User: The target is a thioesterase superfamily protein from Desulfarculaceae.

Target sequence: MIHRWRMRPLFGDTDSMGVVYHGNYLRYFERGRAELMRAAGRAYTELMDLGLHLPVSEAWVKYHRPARYDDDLVIETSVDWIKKASLRFEYKIVRAAGDDEVLLVSGATVHACVDGQGRVRPLPQWLTGLTKRSDE

Starting minibinder: MWSEEELIAFLFQQEILQKLIEAVDEASKKNGGGKGETVYVRFSLKEIRKLFKKARKEVKKALQ

Here is the predicted structure of the unmutated complex.
């Protein structure tokens, strides 16, 4: 399931020419995955309550075209896979242009589930159910 | 109000995000600035643990 989040870049996201810094798309990816989880009825802070964290261990970003200040963006986020102690999100950032959408950036992040000592831990069971289709 | 463990987690997340952003920006310059090129960045578990240790030290110092 692809989650869609609408936003516009702020001046603080851009260089002096109004172009979004390449690294700042990672902040947009974070927004996308956080809102995907919230839409599924879960907040990232629930992991913190369990003493767990999901640091990015790998990131992949492909820059097709730049975003600029105040572009009408949609962040499309989906879960690619979930394993025992890791998961991968995929992202597309498109610009709305009338009836069209232009692909600006695509990417992925892989996350490791760790405790406060940085030791690998299994993902909570409710998180592994995000892609599950079992009846209960 | 954030507990000590929540403060550690917050500082850790800020540090790893900043380092990830810096790594992506540096890799982008090295790879010619984003003409359809893919930028790839990885952090080891060792690096992740180091950042947690740093965050714990900083929070402990700040709470004295």

All structures and outcomes here are computed, not measured, with each effect judged at the predicted interface. What does Gly33Phe/Phe43Leu do in the binder?

Reply: Predicted binding is stronger. Gly33 only grazes the target's His22, whereas Phe33 reaches from the binder's loop to target His22, Tyr25, Tyr63, His64, Arg65 and Pro66. Leu43 keeps the backbone hydrogen bond to target Ser57. The new aromatic packing is the likelier cause, though neither mutation is tested alone. Both enter the baseline.

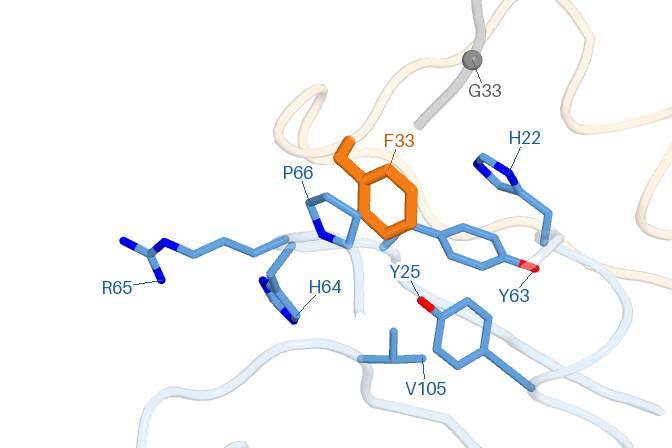
Gly33Phe, with the old binder overlaid on the new pose (old residue gray, new orange), beside target His22, Tyr25, Tyr63 and Pro66 in blue. Dashes in these pictures mark polar contacts in a single prediction; the text goes by what most predictions agree on, which may be fewer bonds.

User: What about Val24Ala/Phe33Tyr/Arg49Glu?

Reply: The modelled interface deteriorates sharply. Ala24 loses valine's packing against target His22 and Leu26. Tyr33 hydrogen-bonds to target Tyr25 but gives up Tyr63, His64 and Arg65, and Glu49 loses arginine's hydrogen bond to the target's Gly118 backbone. Any of these losses could matter, and the baseline stays.

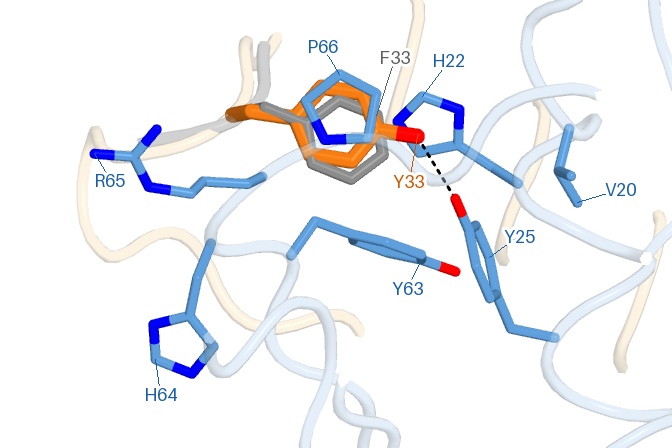
Phe33Tyr beside target His22, Tyr25, Tyr63 and Pro66.

User: How does Leu17Ile/Glu37Met fare?

Reply: It is inferior by the score and is dropped. Ile17 adds target Leu26 to its contact with Arg27, and Met37 gains packing on target His22 and Tyr63 plus a backbone bond to Tyr63. However, binder Gly34 loses its backbone bonds to target Tyr63 and His64, which may outweigh the gains.

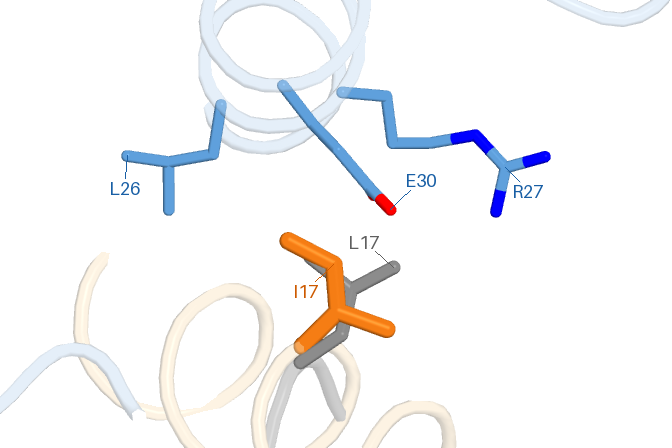
Leu17Ile near target Leu26, Arg27 and Glu30.

User: And Ala23Lys/Asp25Glu?

Reply: The predicted effect is positive, and both mutations join the baseline. In the binder's first helix, Asp25 hydrogen-bonds to the backbone of target Gly23. Glu25 bonds to the backbones of both target His22 and Gly23 and rests against Gly23, plausibly thanks to its longer reach. Binder position 23 has no steady contact either way, though it could act indirectly.

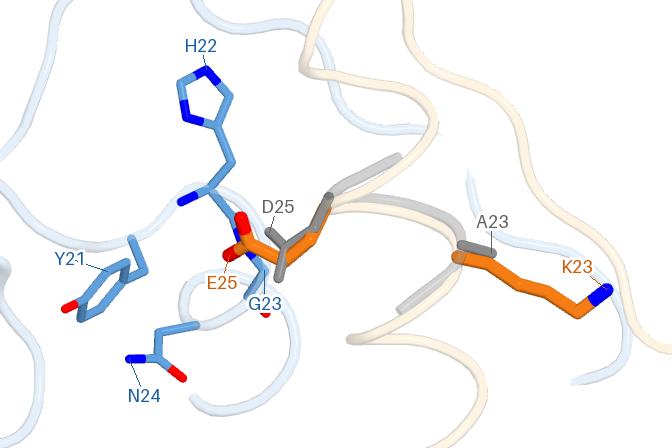
Ala23Lys/Asp25Glu with target Tyr21, His22, Gly23 and Asn24.

User: What happens with Ala9Leu/Phe12Tyr?

Reply: Predicted binding is weaker, so the baseline holds. Leu9 keeps target Met48 and adds His53, but Tyr12 only skims target His53 and Pro55, where phenylalanine packs. The added hydroxyl may suit this patch poorly, or the larger Leu9 may displace the ring.

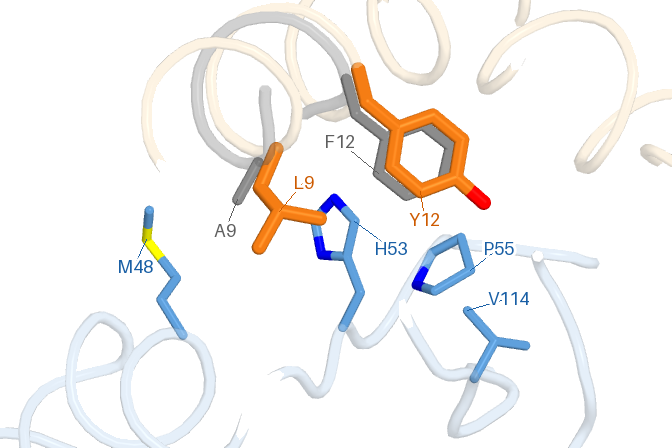
Ala9Leu/Phe12Tyr near target Met48, His53, Pro55 and Val114.

User: What about Asn31Ser/Arg42Glu?

Reply: The predicted effect is neutral, and neither is kept. Ser31 loses only a glancing contact with target His22. Glu42 lies against target Glu58 as arginine does, and the like charges bring no evident net penalty.

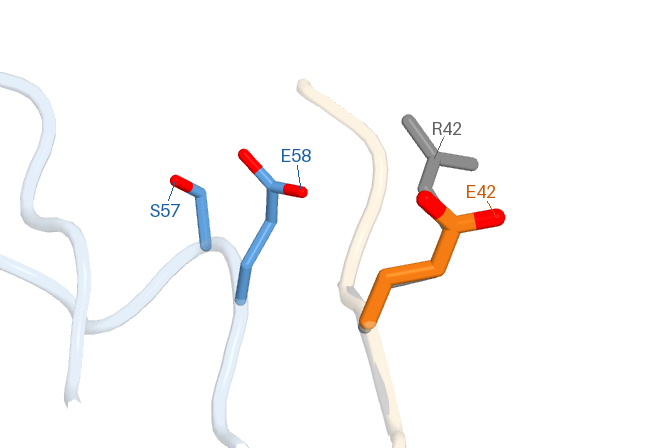
Arg42Glu beside target Ser57 and Glu58.

User: And Leu17Arg/Val39Phe/Leu43Val?

Reply: The variant is about level by the score, leaving the baseline in place. Arg17 trades packing on target Leu26 for a salt bridge with Glu30, but lies against the target's positive Arg27, perhaps cancelling the benefit. Phe39 and Val43 keep the binder strand's backbone bonds to target Val61 and Ser57.

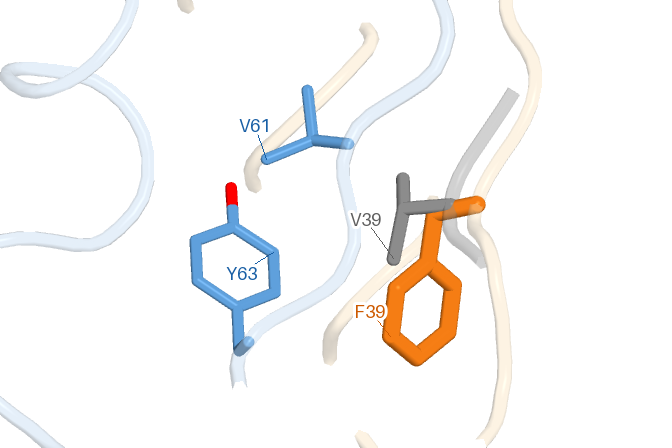
Val39Phe beside target Val61 and Tyr63.

User: How does Ile16Val/Val24Ile/Glu25Val compare?

Reply: Predicted binding is essentially unchanged, and nothing carries forward. Val16 still meets target Pro55, while Ile24 keeps target Leu26 and swaps His22 and Gly23 for Val61. Val25 cannot make glutamate's hydrogen bonds, so those appear dispensable in this combination.

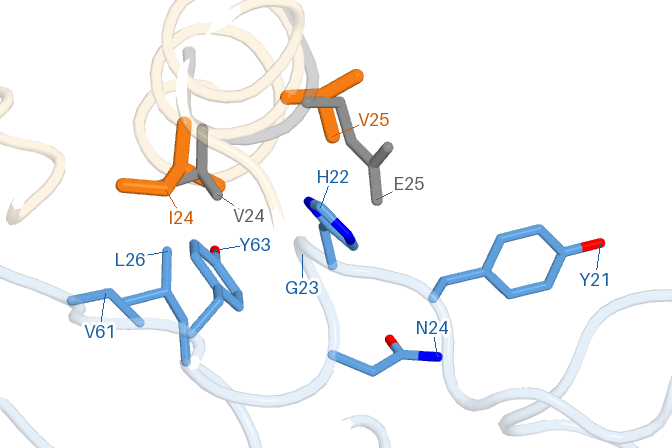
Val24Ile/Glu25Val near target His22, Gly23, Leu26 and Val61.

User: What does Gly36Ala/Arg56Trp do?

Reply: It is computed to be neutral and is not adopted. Binder position 36 only brushes target Lys62 either way. Trp56 loses arginine's hydrogen bond to the target's Gly116 backbone and finds no steady replacement, suggesting that this bond contributes little.

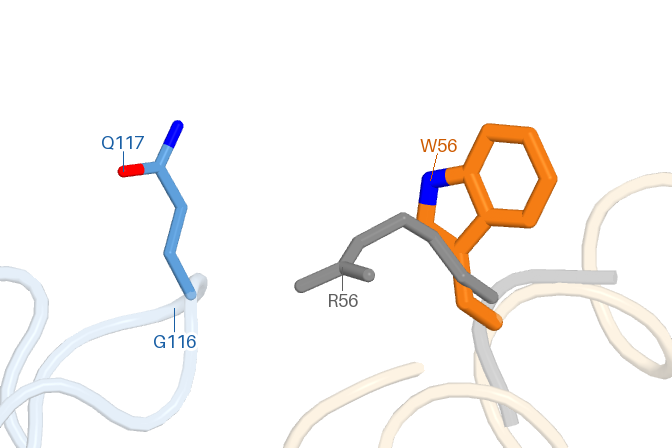
Arg56Trp near target Gly116 and Gln117.

User: And Ile16Met/Thr38Tyr?

Reply: The modelled interface is about as good as before, so the baseline remains. Met16 extends from target Pro55 to Val56, and Tyr38 from target Trp60 to Val61 and Lys62. Meanwhile, the binder's first helix loses contacts with target Met48, His53 and Leu26, possibly balancing the gains.

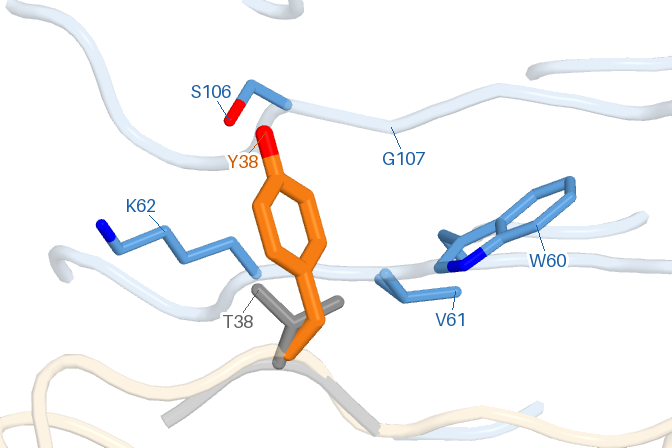
Thr38Tyr beside target Trp60, Val61 and Lys62.

User: What comes of Ile48Val/Phe52Tyr?

Reply: Predicted binding stays about the same, and neither mutation is retained. In the binder's second helix, Val48 touches target Pro55 as isoleucine does. Tyr52 keeps target His53 and Gly116 but loses Asp115 and Gly118. Neighboring binder residues also shed contacts with that target loop, so it appears to tolerate a looser fit.

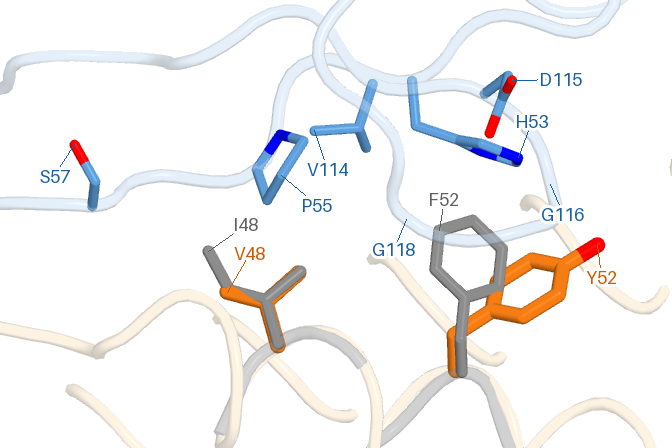
Ile48Val/Phe52Tyr near target His53, Pro55, Asp115, Gly116 and Gly118.

User: What about Gln14Glu/Ser28Val/Glu37Met?

Reply: The modelled interface improves, and this becomes the baseline. Gln14 has no steady contact, but Glu14 forms a salt bridge with target Arg27. Val28 packs against target His22 as serine does, and Met37 gains a backbone bond to target Tyr63. Since Glu37Met also appears in an inferior variant, the charge pair is an attractive explanation, though it is not isolated.

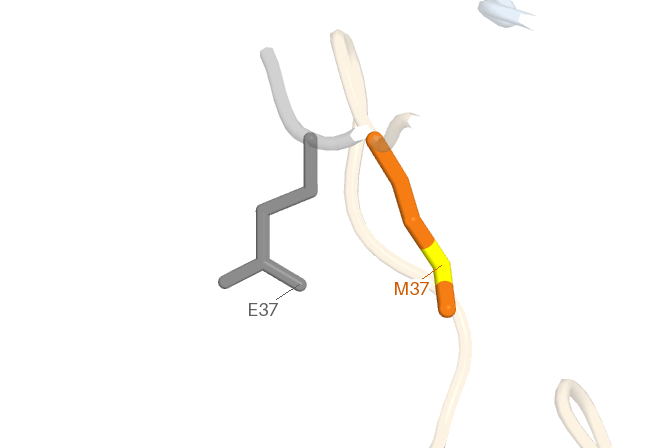
Glu37Met, with no target residue near enough to be drawn.

User: How does Leu43Glu/Arg56Lys fare?

Reply: It is computed to be highly unfavorable and is discarded. In the baseline, Leu43 pairs with the backbone of target Ser57 and Arg56 bonds to target Gly116. The variant cannot be placed reliably, so its contacts are unknown. Binder position 56 tolerates tryptophan, which points tentatively to the loss of a hydrophobic side chain at 43.

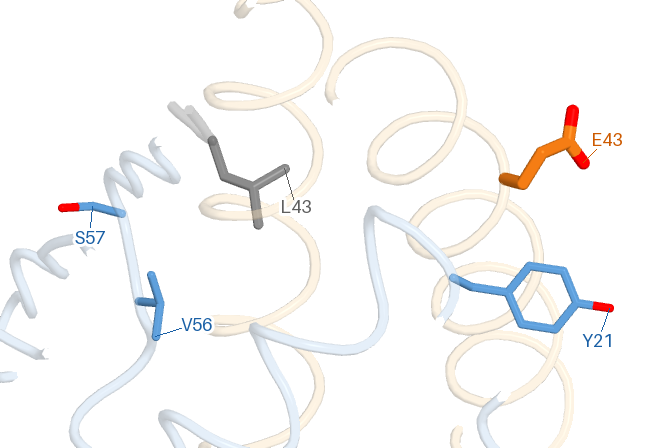
Leu43Glu, with the variant overlaid on the earlier design's pose, near target Tyr21, Val56 and Ser57.

User: And Ala9Phe/Ile16Arg/Leu45Trp?

Reply: The predicted effect is negative, so the baseline stands. Phe9 spreads from target Met48 to Tyr44, Leu47 and His53, and Trp45 from target Val120 to Ala112 and Val114. Arg16 retains isoleucine's contacts with target Pro55 and Val56 and forms a salt bridge with Glu30, but also approaches the target's Arg33. Repulsion there, or the cost of burying a charge against a nonpolar patch, may outweigh the extra packing, though the two bulky rings could also fit poorly.

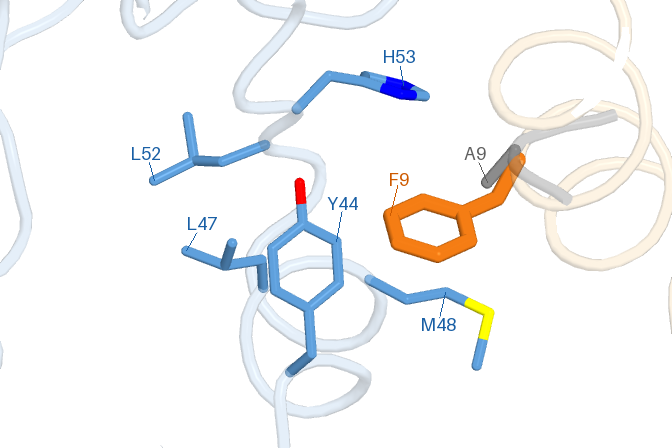
Ala9Phe near target Tyr44, Leu47, Met48 and His53.

User: What does Tyr40Trp/Ile48Phe/Phe52His do?

Reply: Predicted binding is weaker, and none of the three is kept. Trp40 preserves the hydrogen bond to target Glu58 and the contact with Trp60, but no longer packs against Glu58. Phe48 keeps target Pro55 and exchanges Ser57 for Val114. His52 leaves target His53 and hydrogen-bonds to the Gly116 and Gly118 backbones, while binder Leu45 loses target Val120. The new polar bonds may not repay the lost packing.

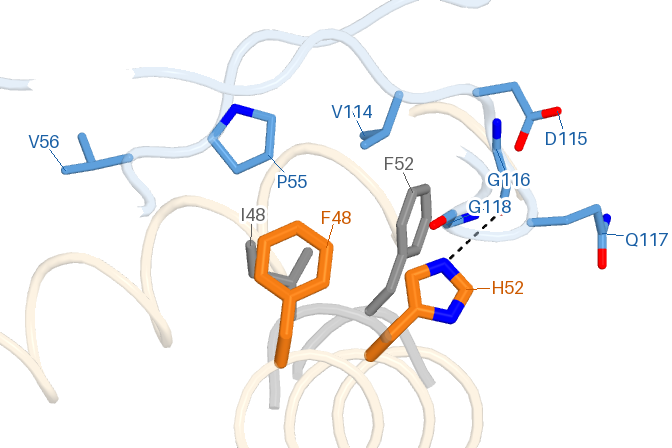
Ile48Phe/Phe52His near target Pro55, Val114, Gly116, Gln117 and Gly118.

User: How does Phe10Met/Val41Phe compare?

Reply: It is far inferior by the score and is set aside. Phe10 rests against target Met48, whereas Met10 has no lasting contact. Phe41 keeps valine's backbone bond to target Ala59, but the binder's first helix loses contacts with target His53, Val56 and Glu30. Losing the ring at 10 may loosen that helix, or the added bulk at 41 may shift it.

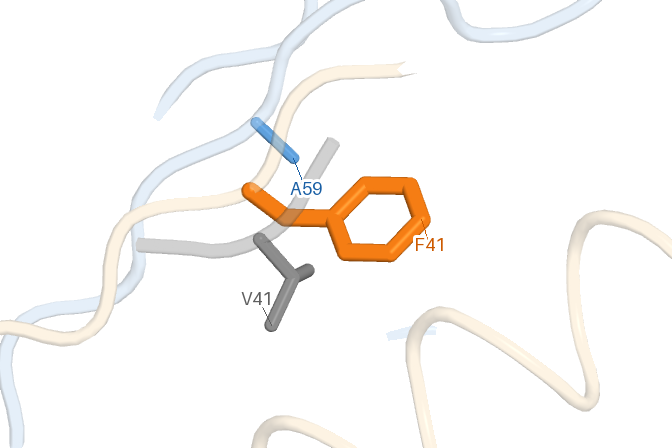
Val41Phe beside target Ala59.

User: What happens with Ala9Thr/Leu43Ala?

Reply: Predicted binding is much weaker, and the baseline is unchanged. Ala9 touches target Met48 and Leu43 pairs with target Ser57, but the variant has no trustworthy placement, so contacts cannot explain the result. Binder position 43 accepts phenylalanine, leucine and valine, while the glutamate and alanine variants both lose their pose. A sizeable hydrophobic side chain there may support the binder's fold, although neither variant isolates it.

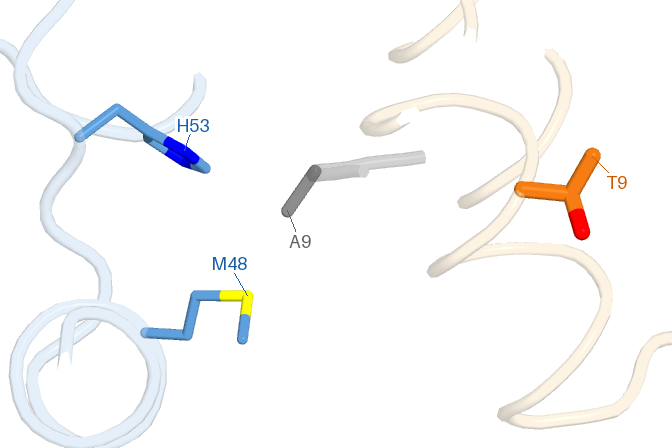
Ala9Thr, with the variant overlaid on the earlier design's pose, near target Met48 and His53.

User: Which design is best overall, and what does this target want from a binder?

Reply: The best carries Gln14Glu/Ala23Lys/Asp25Glu/Ser28Val/Gly33Phe/Glu37Met/Phe43Leu. Its predicted binding is far stronger than the starting design's, and its interface is modelled with confidence.

Final sequence: MWSEEELIAFLFQEEILQKLIEKVEEAVKKNGFGKGMTVYVRLSLKEIRKLFKKARKEVKKALQ

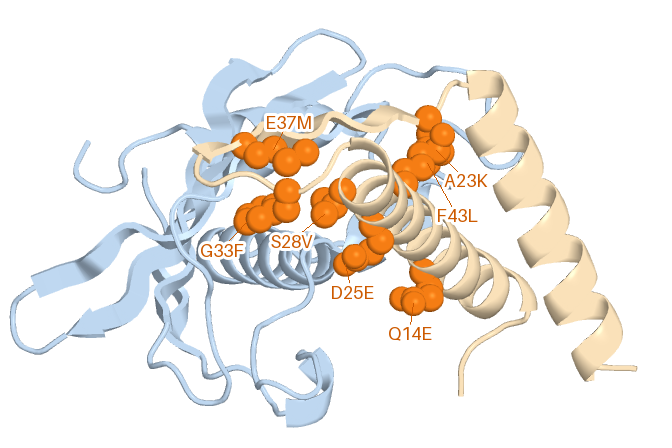
The whole final complex, with the target pale blue, the binder pale orange and the side chains that differ from the start as orange spheres.

The predictions favor a binder strand, positions 36 to 43, whose backbone pairs with target Ser57, Ala59, Val61 and Tyr63, with valine at 41 and a hydrophobic residue such as leucine at 43. In the binder's first helix, they favor a small Ala9 and aromatic Phe10 at target Met48, Phe12 at target His53 and Pro55, and nonpolar residues at 16, 20, 21 and 24. The improving variants bring Glu14 opposite target Arg27, Glu25 at the target's His22 and Gly23 backbones, and Phe33 against target His22 and Tyr63. In the second helix, hydrophobic Leu45, Ile48 and Phe52 cover target Val120, Pro55 and His53, respectively.

The predictions disfavor variants with glutamate or alanine at binder position 43, tyrosine at 12 or 33, larger residues at 9 or 41, arginine at 16 or histidine at 52. Each of these comes with other mutations, so individual blame remains an inference, and extra contacts alone do not ensure stronger predicted binding.